A tyrosine on one of the target's strands lay at the meeting point of a binder strand and a binder helix, touched by both. The target was an electron transfer flavoprotein alpha subunit C-terminal domain-containing protein from Aerococcus, and its partner was a 67-residue minibinder. All structures and outcomes described here were computed, and none was measured in a laboratory.

Target sequence: MERIPGEPQTNQITEVDKVVAVGRGMKMQDNLVHTEKVADLLGAKVGATRPLAENGWYTHDEQIGQSGVTIQPQLLLNFGIAGAIQYTVGMNQAKFVFSVNKDPKAAIFKESDVGYVGDAVAFAKALVKQIESK

Starting binder: RERSDDEVRVDSEGVDLTDEEIIRRIEEGPKLHRENPPRLIFDLPGPSEEVFNEVVKQSLELIEENI

Folding the sequences together gives this model.
Amino acid sequence: MERIPGEPQTNQITEVDKVVAVGRGMKMQDNLVHTEKVADLLGAKVGATRPLAENGWYTHDEQIGQSGVTIQPQLLLNFGIAGAIQYTVGMNQAKFVFSVNKDPKAAIFKESDVGYVGDAVAFAKALVKQIESK
Amino acid sequence: RERSDDEVRVDSEGVDLTDEEIIRRIEEGPKLHRENPPRLIFDLPGPSEEVFNEVVKQSLELIEENI
């Protein structure tokens, strides 16, 4: 049985040092361009919570959590993720976790090293601008 | 549930923070965290665009220090 040409074996989010993960706090699919750009500029790959993968916005190989993949990156950025246990069991081995969520009591902050309490879409847009201005 | 409820949190009491105080808390947060407490930076309603951009800049510096 031969593999399909172009399968991204070395680019899977389970195998990279840097991951940008997105959840329902990104609100609409149109906003995902901003976190995709953050990932591109940082040399990271993008992952997602189960609801976004079930919407067809991300593949199962990009779904982080109990019913998806488990990751151990050096850097994990979480945008708009609440941090239900189903998600956090898939990322709790990450070395450095920076999370953005509008809810100061979001469970994701218990699994984070640093957190910003605020709008995830606005933060992603501003982060792109900061990286590009260097 | 792997993390303790005893973890230190950045101010959630509704204290009206100056722009400089918000930035200072970002810079100091990681130094307090090494014992597994979260560091939270609150985005108070209506920070100036300049302060928000500085918060994001400082966040990028923290991110880059840990790549």

That tyrosine was the target's Tyr116. On one side of it, the binder's second strand made backbone hydrogen bonds from Arg39 and Ile41 to the target's Asp113 and Gly115. On the other, the binder's second helix laid Phe52, Val56, Leu60 and Ile63 along a largely nonpolar surface. This design was the first baseline, and each variant was made from the baseline of the moment.

With F42R, predicted binding weakened. The binder's Phe42, on the second strand, had rested against the target's Pro104 and Val117. Arginine only grazed them, and the binder shifted position. A flexible, charged side chain was probably a poor substitute for a ring against these nonpolar residues.

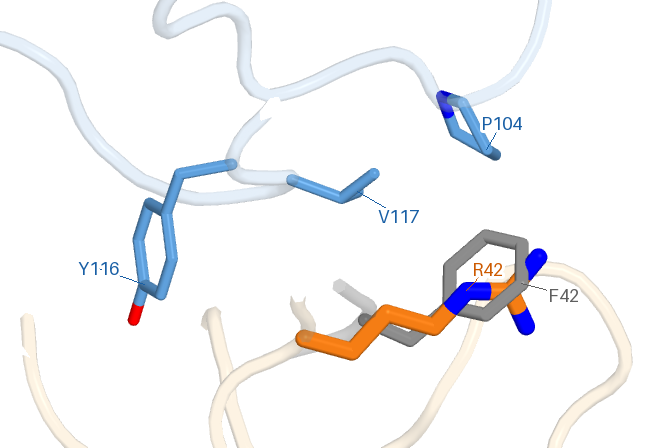
F42R near the target's Pro104, Tyr116 and Val117, with the old side chain gray, the new one orange and target residues blue. Throughout, dashed lines are the polar contacts of just the one model drawn; only those that persist from model to model count as bonds in the text.

For this binder, R9L+R39N+I41W was predicted to hinder binding. Position 9, on the first strand, had no lasting target contact in either form. Asn39 traded the backbone pairing with the target's Asp113 for one with Gly115 and bonded to the backbone of Phe109 and Ser112, while Trp41 added packing on the target's Val114. The binder moved, and its Arg34 replaced His33 against Asp113. These new contacts did not explain the loss.

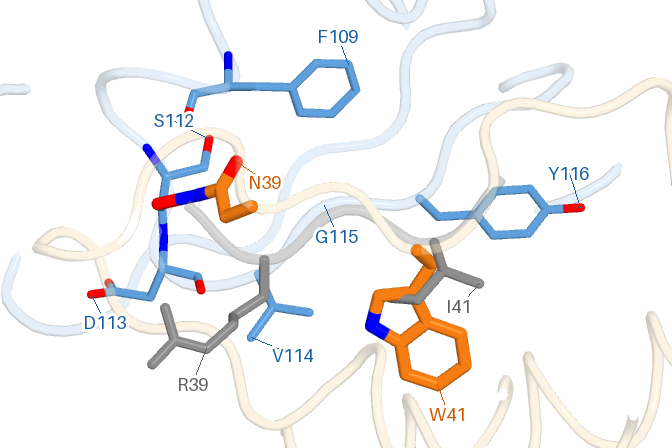
R39N and I41W beside the target's Phe109 and Ser112 through Tyr116.

Once the binder acquired F52E, the modelled complex was much less stable. Phe52, on the second helix, had nestled among the target's Tyr116, Ala122, Phe123 and Ala126. With glutamate there, the binder could not be placed reliably, plausibly because this pocket offered little to repay the cost of stripping water from a carboxylate.

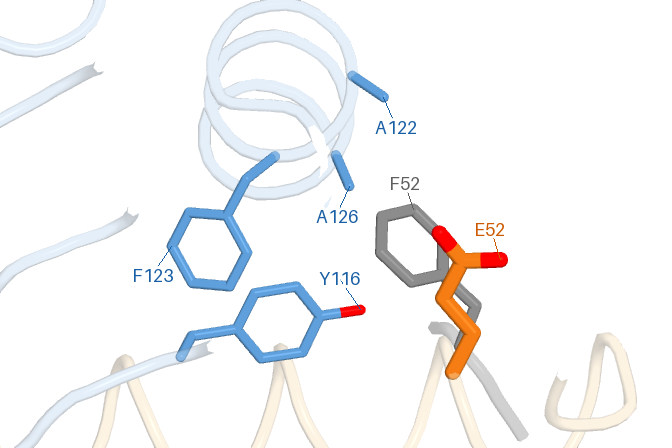
F52E among the target's Tyr116, Ala122, Phe123 and Ala126.

P38A+E64Q+N66D was a large loss for predicted binding. The binder's loop residue Pro38 had only brushed the target, but on the second helix Glu64 had formed a salt bridge with the target's Lys134, and Asn66 had leaned on its Phe96. No dependable arrangement emerged. Loosening the loop, removing the charge pair or placing an acid beside a ring could each have contributed.

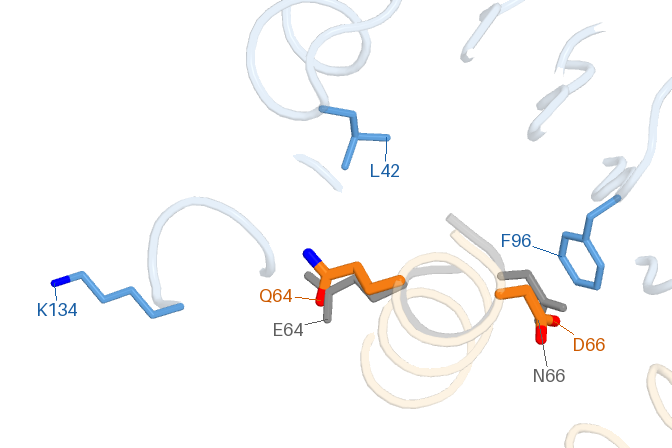
N66D and E64Q with the target's Leu42, Phe96 and Lys134.

In complex with the target, the R3Q+F42Y+I63L variant had reduced computed affinity. The binder's Arg3, in the N-terminal loop, had held no steady contact, whereas Ile63 had fitted against the target's Leu75, Leu77 and Phe98. The variant's placement was uncertain. Either altered branching at 63 or a hydroxyl added to the ring at 42 might have disturbed a close nonpolar fit.

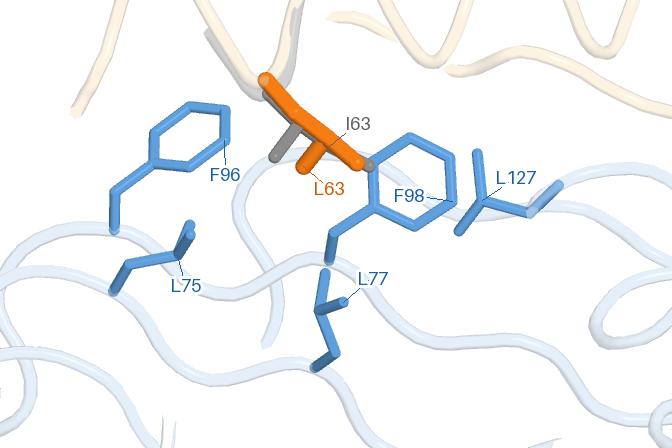
I63L against the target's Leu75, Leu77, Phe96, Phe98 and Leu127.

For E2Y+R3H+D43L, expected binding was on par with the baseline's. Binder positions 2 and 3 engaged the target neither before nor after. Asp43, on the second strand, had lain against the target's Tyr116, while Leu43 merely skimmed Val117, and the binder's His33 stopped packing on Asp113. The extra nonpolar surface apparently found little to cover, and the starting design was retained.

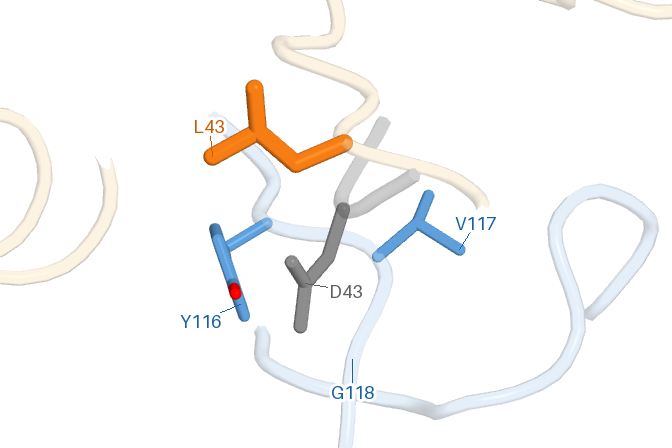
D43L near the target's Tyr116, Val117 and Gly118.

With R39E, modelled binding became weaker. The backbone bond from the binder's Arg39 to the target's Asp113 gave way to glancing contact with Asp113 and Gly115, and His33 again lost its packing. Repulsion between the new glutamate and the target's aspartate was a likely cause.

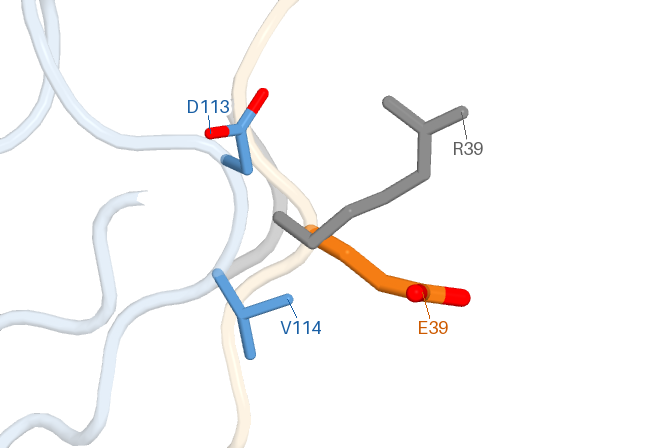
R39E beside the target's Asp113 and Val114.

For this binder, R39V was predicted to be binding-neutral, and it was not kept. Valine also gave up the backbone bond and hardly reached the target's Asp113. Neither that bond nor the positive charge therefore seemed essential in this arrangement, which strengthened the inference that glutamate's negative charge had been the trouble.

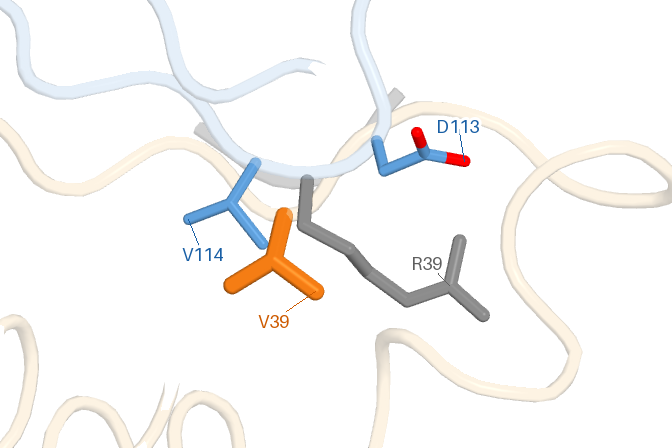
R39V beside the target's Asp113 and Val114.

When the binder took on F52Y, the complex was predicted to be far less stable. A single added hydroxyl left it with no well-defined position. Together with the glutamate result, this suggested that the pocket formed by the target's Tyr116, Ala122, Phe123 and Ala126 had little room or tolerance for a polar tip.

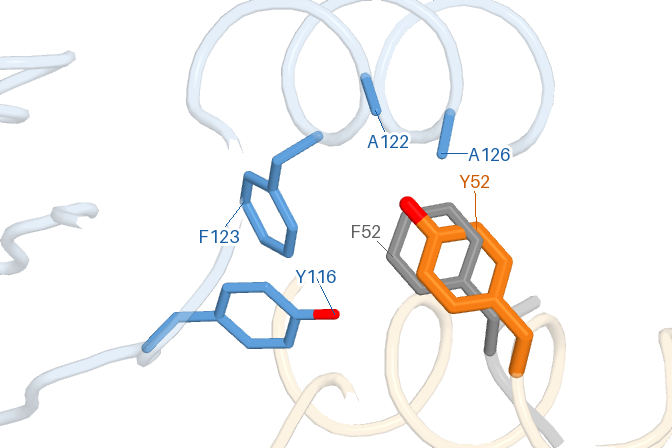
F52Y among the target's Tyr116, Ala122, Phe123 and Ala126.

R3L+F42M+S59N was a heavy loss for computed binding. The binder's Ser59 had sat on the second helix against the target's Phe98 and Phe123, where a larger polar amide may have been hard to accommodate. Methionine simultaneously removed the ring at 42, and leucine replaced the unengaged Arg3. No trustworthy complex resulted, and the separate effects remained unknown.

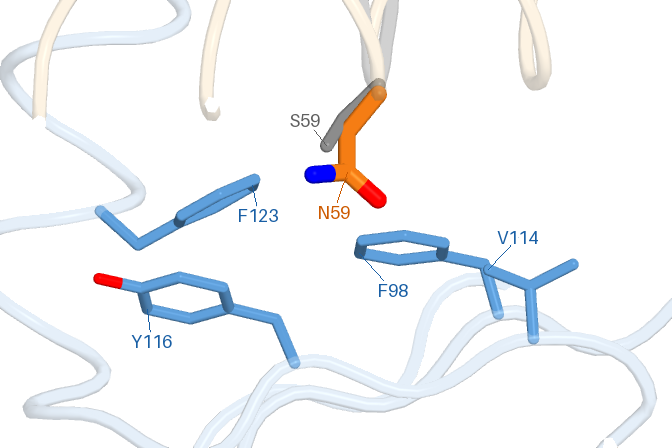
S59N near the target's Phe98, Val114, Tyr116 and Phe123.

In the modelled complex, L60K was a strongly affinity-reducing change. The binder's Leu60 had met Leu127, Gln130 and Ile131 on a target helix, and with lysine the docking became unreliable. The change presumably put a charge where the two helices needed a nonpolar seam.

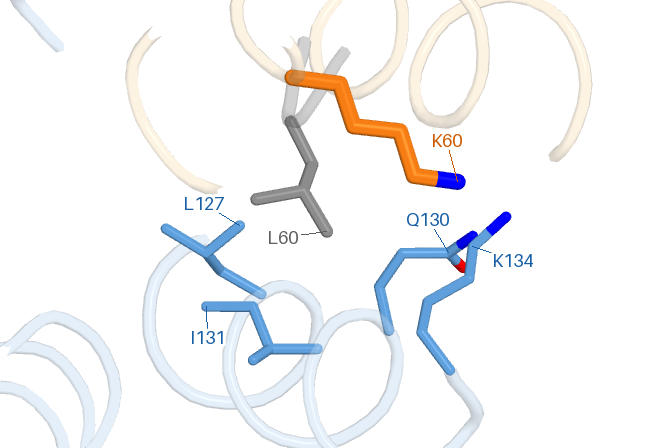
L60K facing the target's Leu127, Gln130, Ile131 and Lys134.

For the R9Y variant, binding was expected to be stronger than the baseline's. Neither residue at this first-strand position made steady contact with the target, yet the binder settled differently. Its Phe42 now paired through the backbone with the target's Gly115 and Val117 and packed against Val114 and Tyr116. Its Ile41 lay on Phe109, and His33 no longer packed on Asp113. The tyrosine may have acted through the binder's own fold, since no direct contact explained the gain. R9Y became the baseline.

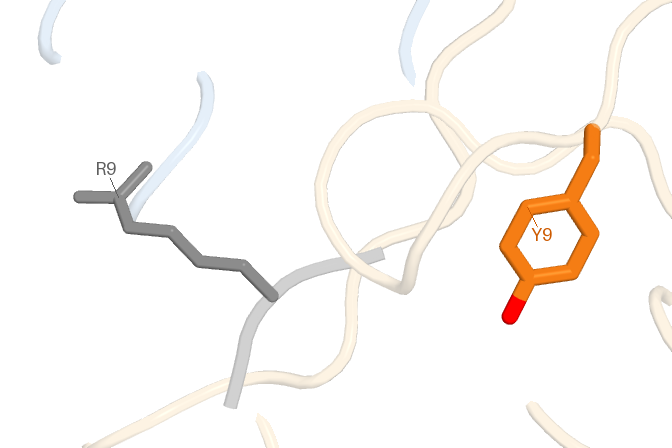
R9Y, with the old binder laid onto the new pose and no target residue near enough to draw.

With R39K+I41S+F42H, predicted binding weakened sharply. In the new baseline, the binder's Arg39 had only light contacts, but Ile41 covered the target's Phe109 and Gly115, and Phe42 its Val114 and Tyr116. The variant found no convincing placement. Making two neighboring nonpolar strand residues polar probably undermined their packing, although no change was tested alone.

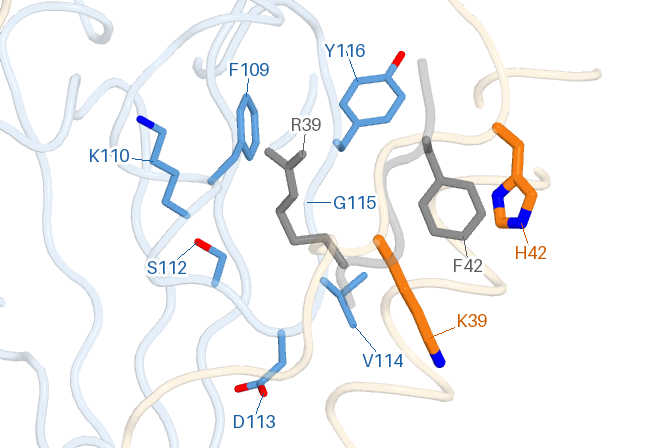
F42H and R39K with the target's Phe109, Lys110 and Ser112 through Tyr116.

For this binder, P30V+K31R+V55A was predicted to help binding greatly. On the first helix, position 30 remained out of steady contact, and Arg31 lost the touch that Lys31 had made with the target's Gln93. On the second helix, Ala55 still met the target's Tyr116. The binder shifted again: its Arg1 and Arg3 formed salt bridges with the target's Asp113, Arg39 bonded to the backbone of Ser112, and Phe42 left Val114.

A smaller residue against Tyr116 may have allowed closer seating, or removing proline may have relaxed the first helix, but the credit could not be divided. All three changes joined R9Y in the baseline.

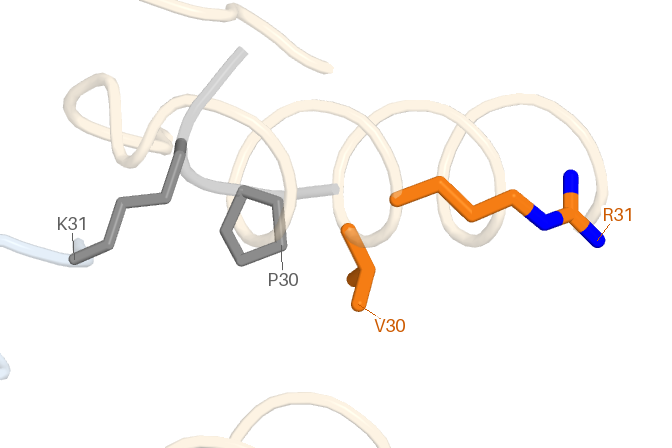
K31R and P30V, with the old binder laid onto the new pose and no target residue near enough to draw.

Once the binder acquired R1S+F42Y+A55Y, the computed complex was much less stable. The N-terminal Arg1 had bonded to the backbone of the target's Lys95 and paired with Asp113, and serine did neither. Tyr42 kept the strand's backbone bonds, and both new tyrosines touched the target's Tyr116. The lost arginine contacts were the most visible explanation, though bulk at 55 or the hydroxyl at 42 could also have mattered.

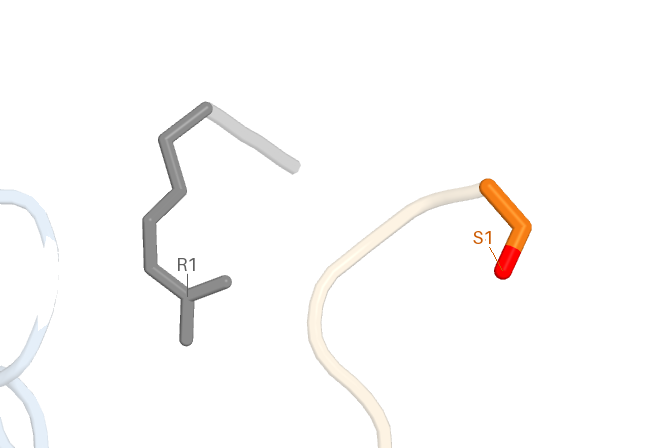
R1S, with the old binder laid onto the new pose and no target residue near enough to draw.

R39E+D43L+V56L was a large loss for modelled binding. The binder's Arg39 had by now bonded to the backbone of the target's Phe109, Lys110 and Ser112. Asp43 had touched the target's Val117, and Val56 had fitted against its Phe123, Ala126 and Leu127. The variant's position could not be settled. Glutamate at 39 had already been unfavorable alone, in the earlier arrangement, and leucine at 56 may have crowded the helices.

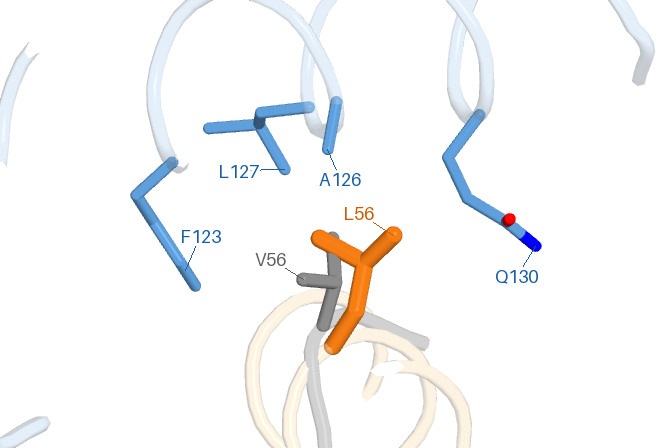
V56L against the target's Phe123, Ala126, Leu127 and Gln130.

For the binder in complex with the target, D6T was predicted to be an affinity-neutral change. This loop position had no persistent target contact with either side chain. The binder's Arg39 lost its bonds to the backbone of the target's Lys110 and Ser112 and packed on Ser112 instead, suggesting that those particular bonds were dispensable. The change was not carried forward.

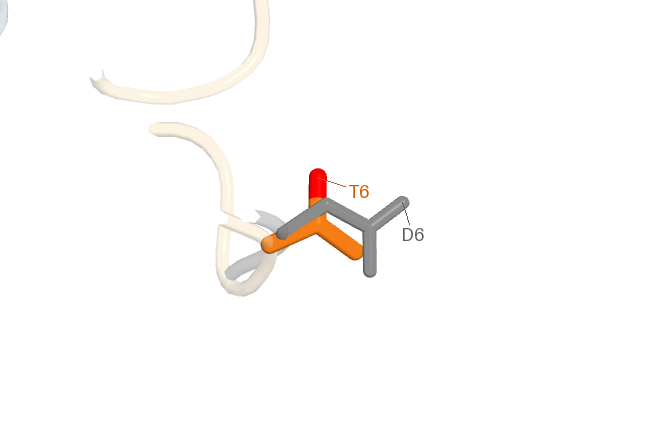
D6T, with no target residue near enough to draw.

The best design overall was R9Y+P30V+K31R+V55A, which had a confidently modelled interface and far better predicted binding than the start.

Final binder: RERSDDEVYVDSEGVDLTDEEIIRRIEEGVRLHRENPPRLIFDLPGPSEEVFNEAVKQSLELIEENI

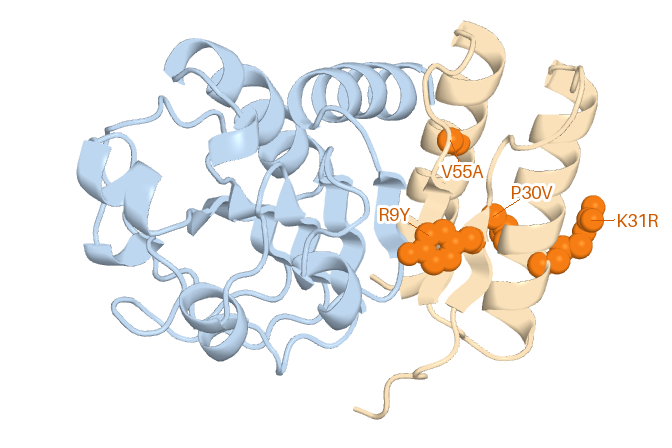
The whole final complex, with the target pale blue, the binder pale orange and side chains that differ from the start as orange spheres.

The predictions favored a binder helix with a closely fitted, mostly nonpolar face. The firmest evidence was for phenylalanine at 52, in the pocket beside the target's Tyr116, and leucine at 60, against its Leu127 and Ile131. Val56, Ile63, small residues at 55 and 59, and Glu64 opposite the target's Lys134 completed that face, though these were altered only in combinations.

They also favored a binder strand paired with the target's backbone from Asp113 to Val117, carrying nonpolar side chains at 40 and 41 and phenylalanine at 42. Around the target's Asp113, the best design placed arginines at 1, 3 and 39. The changes to avoid were a polar tip at 52, a positive charge at 42 or 60, and an acid at 39. The predicted gains kept the large nonpolar anchors and came with a reseating of the binder, so positions outside the interface, such as Tyr9, deserved attention too.